Student: The target is an Activator of Hsp90 ATPase 1 family protein from Microcella, possibly just one domain: MGPQSSLTDMTDVSPSGFRSVRDIAATPERVWEVLTTPSAFATWFGTDDASIDQRDTVMFELAGAEANGCSLTLSQTGGGLDADGYAQAAAGWAGFVDVIERLAAG

The starting nanobody, numbered sequentially rather than by an antibody scheme: QVQLVESGGGLVQAGGSLRLSCAASGFTEDILAMRWYRQAPGKEREWVAAITVEDGSTYYADSVKGRFTISRDNAKNTVYLQMNSLKPEDTAVYYCNVFVKSGGKMLGSYWGQGTQVTVSA

Predicted starting complex, target first:
């Protein structure tokens, strides 16, 4: 009897990248505001991701979801790592998404 | 092909100065911010300074405020880090980071390969 997992949160990993989806209880507009706040992306955003290969692209995509929520898709692609490396990168980025989610709630 | 090339590192005595450069080329996206990070042996990579492209705002980690200045040359897509009053604790590999956007929904980042700064007592 394990903890209940989110049905909408998922991470797909391949030799060429990873793709994670997180549901956030804030509108896409609010999440975008957090992502584009100069102080946020100037300081904490991406600071702990030591696994990013210099050739890879990291992207955030936002879509509206039920209850005025947001589906945030985060991907890192380019094939500069391998599948194990992308799994580690996805885990590192999860911490940044936790911060985004916390800020968007406030 | 996107490239970030850091330069200007070296060996310097405590109290001295160095100026780092990061030349960004090959971008088709809009550059949103340019940042400096550093990593000392046995430590996690830490953020040092940033400058935003749209409004030119600058940001600094507390450990470097008043000693380091970030600036950029918009025409060359080059960011600089002027490091004054250097301390042995500033010894690290310094990395350039560039955040870009394409359209209103996507952000991405690229990293340079780093330049070594060594500050002797």
């Amino acid at each position: 009897m394990g903890p209940q997992s989110s049905l909408t949160d998922m991470t797909d990993v391949s030799p060429s990248g990873f793709r994670s989806v997180r549901d956030i209880a804030a509108t896409p507009e609010r999440v975008w505001e957090v992502l584009t706040t100069p102080s946020a992306f100037a300081t904490w955003f991406g600071t702990d991701d030591a696994s990013i290969d210099q050739r890879d692209t990291v992207m955030f995509e936002l879509a509206g979801a039920e209850a005025n929520g947001c589906s945030l898709t985060l991907s890192q692609t380019g094939g500069g790592l391998d599948a194990d490396g992308y799994a580690q990168a996805a885990a590192g980025w999860a911490g940044f998404v936790d911060v985004i989610e916390r800020l968007a709630a406030g | 092909q996107v490239q970030l090339v850091e330069s200007g590192g070296g060996l310097v005595q405590a109290g001295g100065s160095l100026r780092l450069s990061c030349a960004a080329s090959g971008f088709t996206e809009d550059i949103l911010a340019m940042r400096w990070y550093r990593q000392a042996p046995g430590k996690e990579r830490e953020w040092v300074a940033a400058i935003t492209v749209e409004d030119g705002s600058t940001y600094y980690a507390d450990s470097v405020k008043g000693r380091f200045t970030i600036s950029r040359d918009n025409a060359k897509n080059t960011v600089y880090l002027q490091m004054n009053s250097l301390k042995p604790e500033d010894t690290a590999v310094y990395y350039c980071n560039v955040f870009v956007k394409s359209g209103g929904k996507m952000l991405g980042s690229y990293w340079g390969q780093g330049t070594q700064v060594t500050v002797s007592a």

What is the site like?

Tutor: It spans helical residues such as Trp32, Pro38 and Phe41, a loop including Phe45, and a strand from Thr57 to Leu62. All structures and binding outcomes here are computed, not measured. The starting nanobody has no reliable placement on the target.

Student: What does Leu32Glu in the binder's CDR1 do?

Tutor: It ranks lower than the start. Neither version docks convincingly, so no contacts explain the drop.

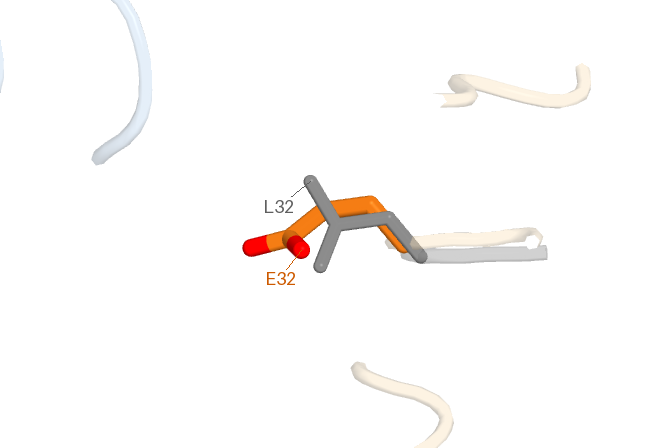
Leu32Glu, with the old binder overlaid on the new pose and no target residue near enough to draw; close-ups show old side chains gray, new ones orange and target residues blue. Dashes in these pictures mark polar contacts in a single prediction; some don't hold up in repeat predictions, and the text doesn't count them.

Student: And Gly108Thr, in CDR3?

Tutor: It is predicted to bind far better and becomes the working design. A defined pose appears, with Thr108 brushing the target's Thr57, Val58 and Met59. Such light contact hardly explains the gain; perhaps beta-branched threonine favors an extended backbone beside that strand, where glycine is too flexible.

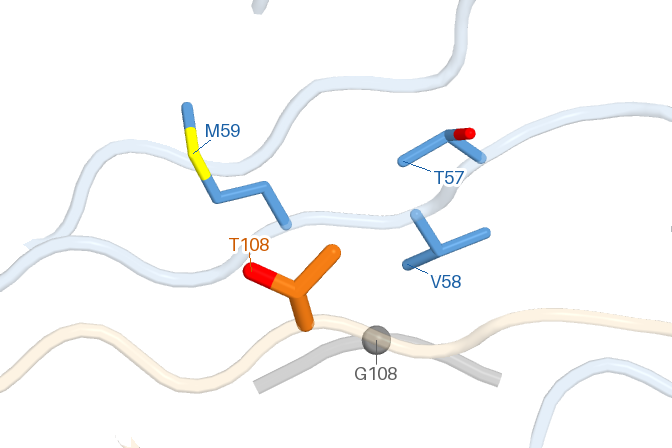
Gly108Thr with target Thr57, Val58 and Met59.

Student: What about Tyr110Pro, further along CDR3?

Tutor: It scores below the working design. Tyrosine grazes the target's Thr57, whereas proline keeps no consistent contact, and the nanobody shifts. Proline's constrained backbone may suit this stretch poorly.

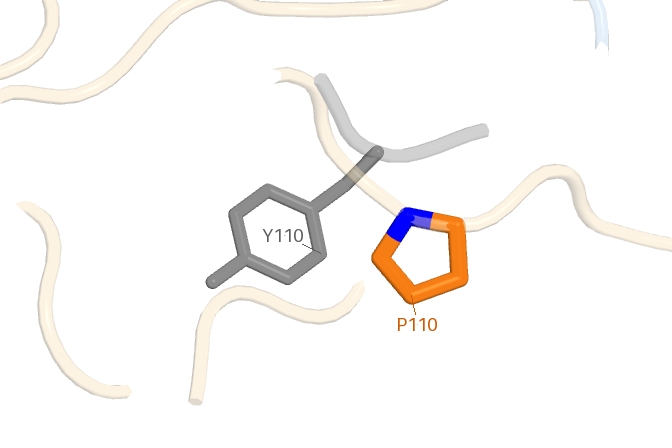
Tyr110Pro, with the old binder overlaid on the new pose and no target residue near enough to draw.

Student: How does Thr52Val in CDR2 fare?

Tutor: It ranks about level, so threonine stays. Both similarly shaped side chains rest against the target's Pro38. Valine also reaches Phe41, but the binder's Trp47 loses target Phe45, so the changes may cancel.

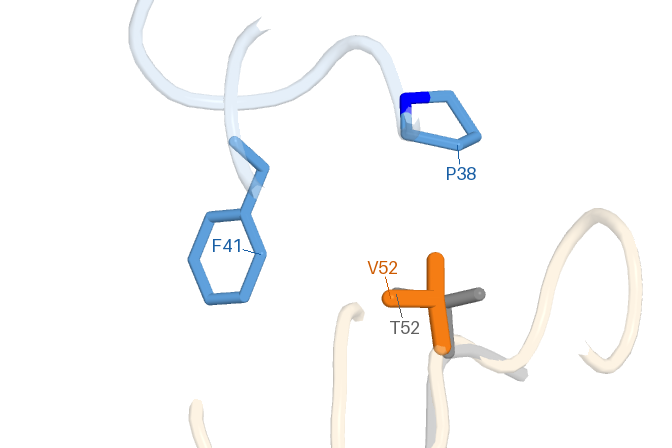
Thr52Val with target Pro38 and Phe41.

Student: Suppose the design carries Thr108Asp?

Tutor: It is a far poorer predicted binder. Threonine's light contacts with the target strand give way to no dependable pose. Aspartate is charged and a weak strand former, which fits the backbone explanation.

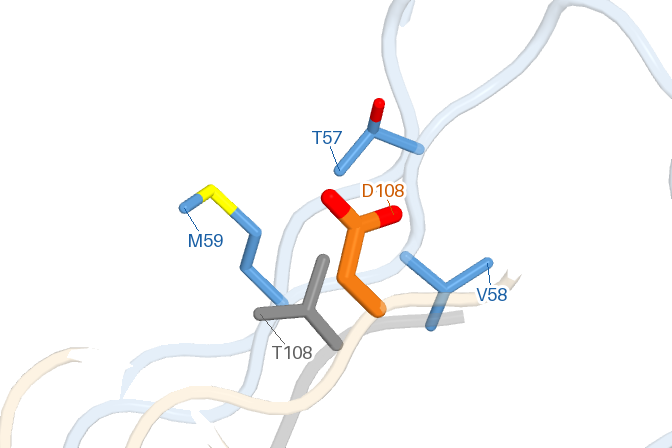
Thr108Asp with target Thr57, Val58 and Met59.

Student: And the neighboring substitution, Ser109Met?

Tutor: This design ranks higher and becomes the working design. Serine offers only a backbone hydrogen bond to the target's Val58. Methionine keeps it and nestles among Phe45, Ile52, Val58 and Trp93. Its long, flexible, nonpolar side chain probably fills a hydrophobic pocket that serine leaves empty.

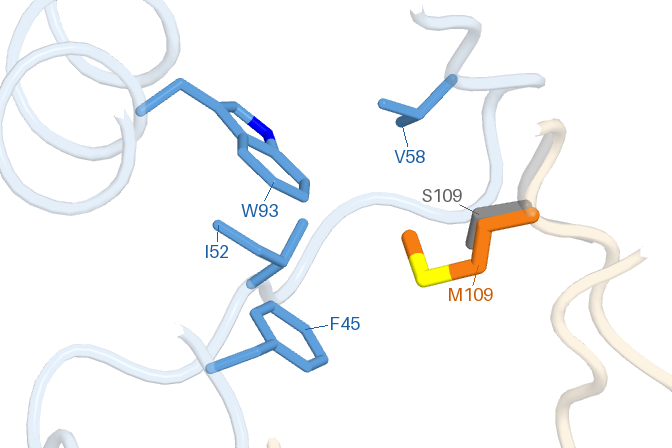
Ser109Met with target Phe45, Ile52, Val58 and Trp93.

Student: What happens with Lys101Phe and Thr108Gly together in CDR3?

Tutor: The pair scores far below the working design. Lys101 lies against the target's Trp32 and Thr36, and Thr108 beside the strand; with both replaced, the pose becomes uncertain. Restoring glycine is a plausible cause, but the two effects cannot be separated.

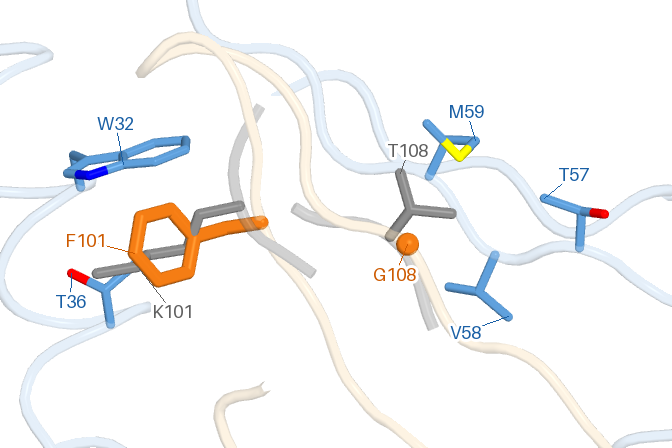
Lys101Phe and Thr108Gly with target Trp32, Thr36, Thr57, Val58 and Met59.

Student: What about Arg35Met in CDR1 with Tyr59Leu in CDR2?

Tutor: That design is predicted to bind much worse. Binder position 35 trades the target's Phe45 for Phe41, and position 59 trades Ala42 for Ser39. Losing either arginine's charged group or tyrosine's broad ring could be responsible.

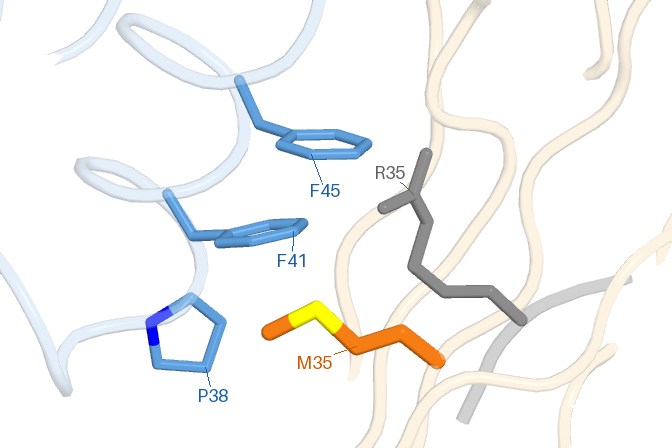
Arg35Met with target Pro38, Phe41 and Phe45.

Student: And Phe99Glu, in CDR3?

Tutor: It ranks far lower. Phenylalanine sits against the target's Phe41 and Phe45, while glutamate only skims Leu35 and Thr36. The nanobody moves, and its Leu32 and Ala33 also leave Phe41. A carboxylate is probably costly to bury against these rings.

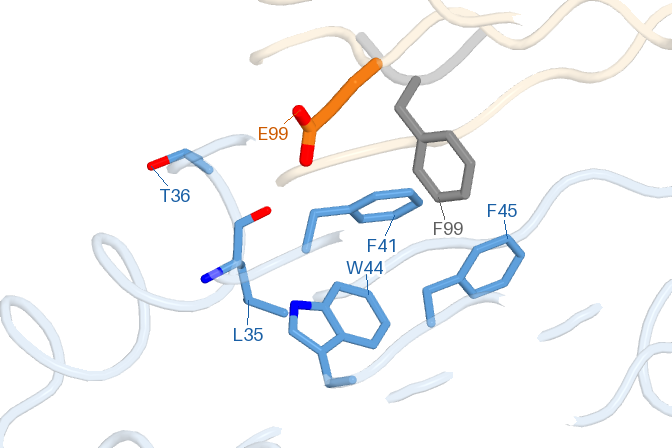
Phe99Glu with target Leu35, Thr36, Phe41, Trp44 and Phe45.

Student: What does Met106Thr do in that loop?

Tutor: It scores about the same, so the working design is unchanged. Methionine touches the target's Met59 and Glu61, and threonine only Met59. The longer reach seems dispensable.

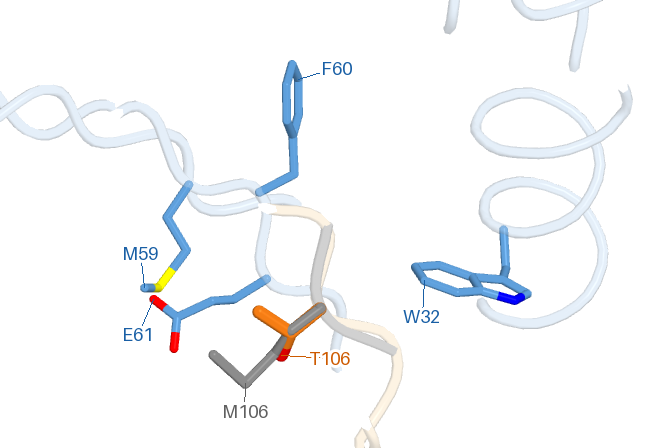
Met106Thr with target Trp32, Met59, Phe60 and Glu61.

Student: And Tyr59Trp combined with Met106Thr?

Tutor: This is a better predicted binder, and both substitutions enter the working design. Where tyrosine meets only the target's Ala42, tryptophan covers Pro38, Ala42 and Thr47. Thr106 again keeps just Met59. Since Met106Thr alone makes little difference, the larger ring probably supplies the gain.

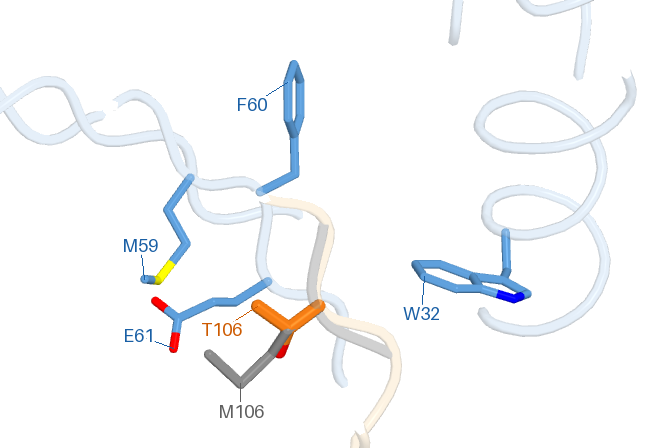
Met106Thr with target Trp32, Met59, Phe60 and Glu61.

Student: How does Leu107Phe in CDR3 compare?

Tutor: It scores far below the working design. Leucine fits against the target's Trp32 and Trp44, with a backbone hydrogen bond to Phe60. Phenylalanine keeps that bond and Trp32, but exchanges Trp44 for Leu62. The pose shifts, pulling the binder's Leu32 and Ala33 off Phe41. The spot apparently needs leucine's shape as well as hydrophobicity.

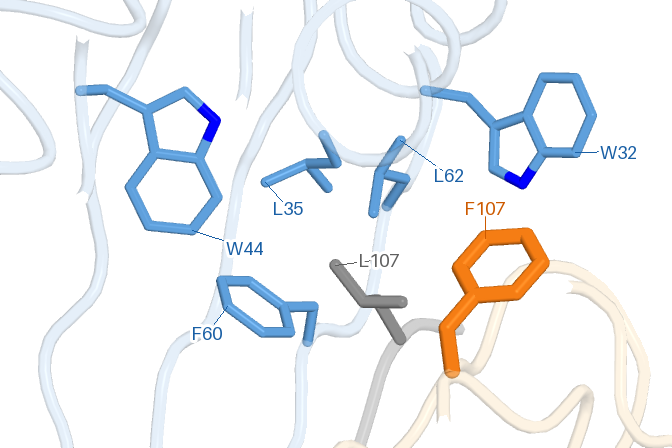
Leu107Phe with target Trp32, Leu35, Trp44, Phe60 and Leu62.

Student: What about Met109Ser?

Tutor: It is predicted to bind far worse. The backbone bond to target Val58 survives, but methionine's packing against Phe45, Val58, Phe60 and Trp93 disappears. The binder's Arg35 gains a salt bridge to target Asp49, and its Tyr37 a hydrogen bond, yet these apparently cannot compensate for an empty pocket.

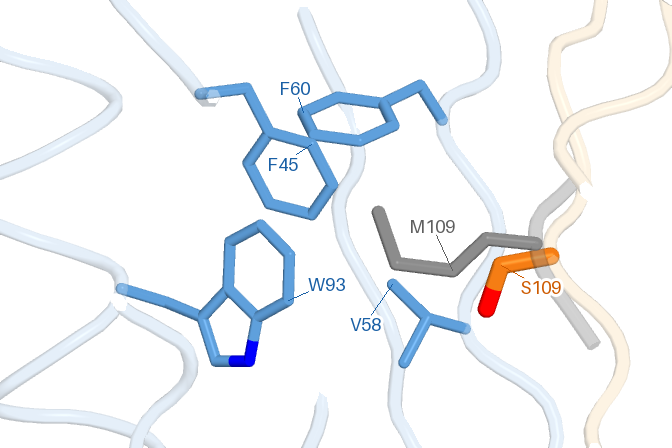
Met109Ser with target Phe45, Val58, Phe60 and Trp93.

Student: And Leu107Pro?

Tutor: It ranks much lower, with no trustworthy pose. Proline lacks leucine's reach toward the target's two tryptophans, and has no backbone NH to donate, so it may also disrupt pairing with Phe60.

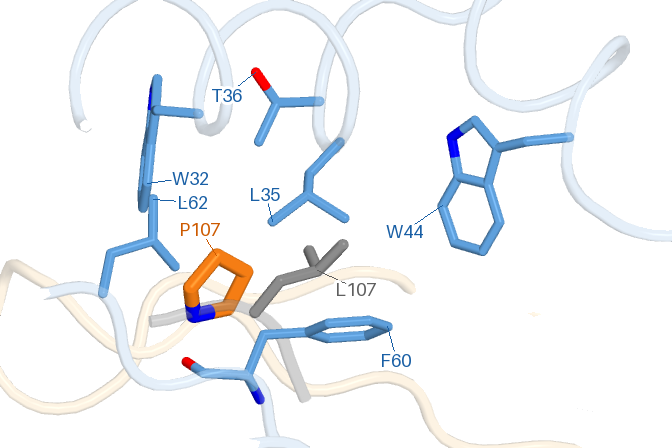
Leu107Pro with target Trp32, Leu35, Thr36, Trp44, Phe60 and Leu62.

Student: What does Phe99Lys do?

Tutor: It makes a much poorer predicted binder. The ring's contacts with target Phe41 and Phe45 go, and no clear pose remains. Both charges fare badly here, suggesting a need for nonpolar packing.

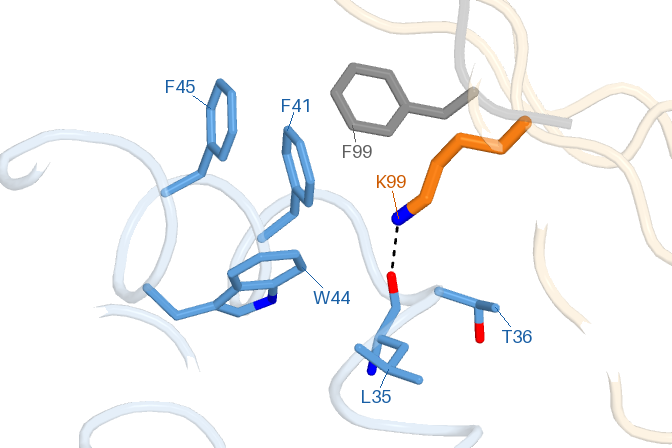
Phe99Lys with target Leu35, Thr36, Phe41, Trp44 and Phe45.

Student: How about Leu32Arg in CDR1?

Tutor: It scores below the working design. Leucine contacts the target's Thr36 and Phe41; arginine only grazes target Trp32, and the nanobody shifts. Together with the glutamate result, this suggests the position prefers an uncharged side chain.

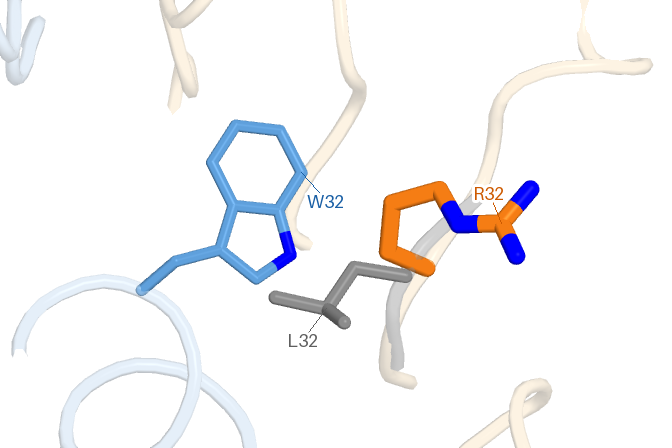
Leu32Arg with target Trp32, the old binder overlaid on the new pose.

Student: And Glu54Trp, in CDR2?

Tutor: It is predicted to bind much worse. Glutamate hardly meets the target's Pro38, while tryptophan presses on Thr36 and Thr37. However, the binder's Leu32 and Thr52 lose Phe41, and its Asp55 loses Pro38. The bulky ring may pry those neighbors away.

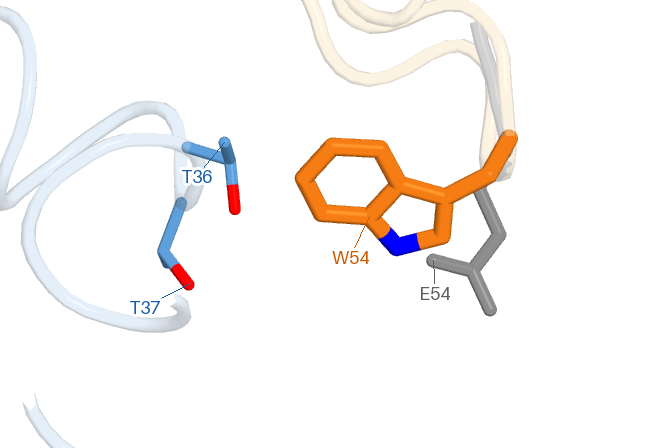
Glu54Trp with target Thr36 and Thr37.

Student: Which design is best overall?

Tutor: The one carrying Tyr59Trp, Met106Thr, Gly108Thr and Ser109Met. It ranks far higher than the start and has a confidently predicted interface.

Its sequence is: QVQLVESGGGLVQAGGSLRLSCAASGFTEDILAMRWYRQAPGKEREWVAAITVEDGSTWYADSVKGRFTISRDNAKNTVYLQMNSLKPEDTAVYYCNVFVKSGGKTLTMYWGQGTQVTVSA

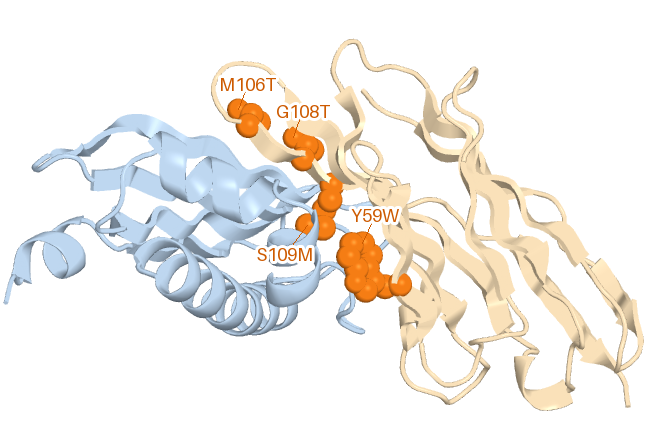
The final complex, with the target pale blue, the binder pale orange and side chains differing from the start as orange spheres.

Student: What does this target want from a binder?

Tutor: The predictions favor a CDR3 running along the target strand, with backbone hydrogen bonds from binder Lys105, Leu107 and Met109 to Leu62, Phe60 and Val58. Position 108 does best with strand-friendly threonine, while 106 accepts threonine or methionine.

They also favor well-fitted nonpolar side chains: Met109 in the pocket by target Trp93, Leu107 against Trp32 and Trp44, Phe99 against Phe41 and Phe45, Leu32 against Thr36 and Phe41, and probably the broad Trp59 ring over Pro38 and Ala42. Binder Lys105 also forms a salt bridge with Glu29, and Arg35 hydrogen bonds to the backbone of Gly46 and Asp48, though neither is tested alone.

In the binder, the predictions argue against charge at 32 or 99, glycine or aspartate at 108, serine at 109, proline at 107 or 110, and bulky rings at 54 or 107.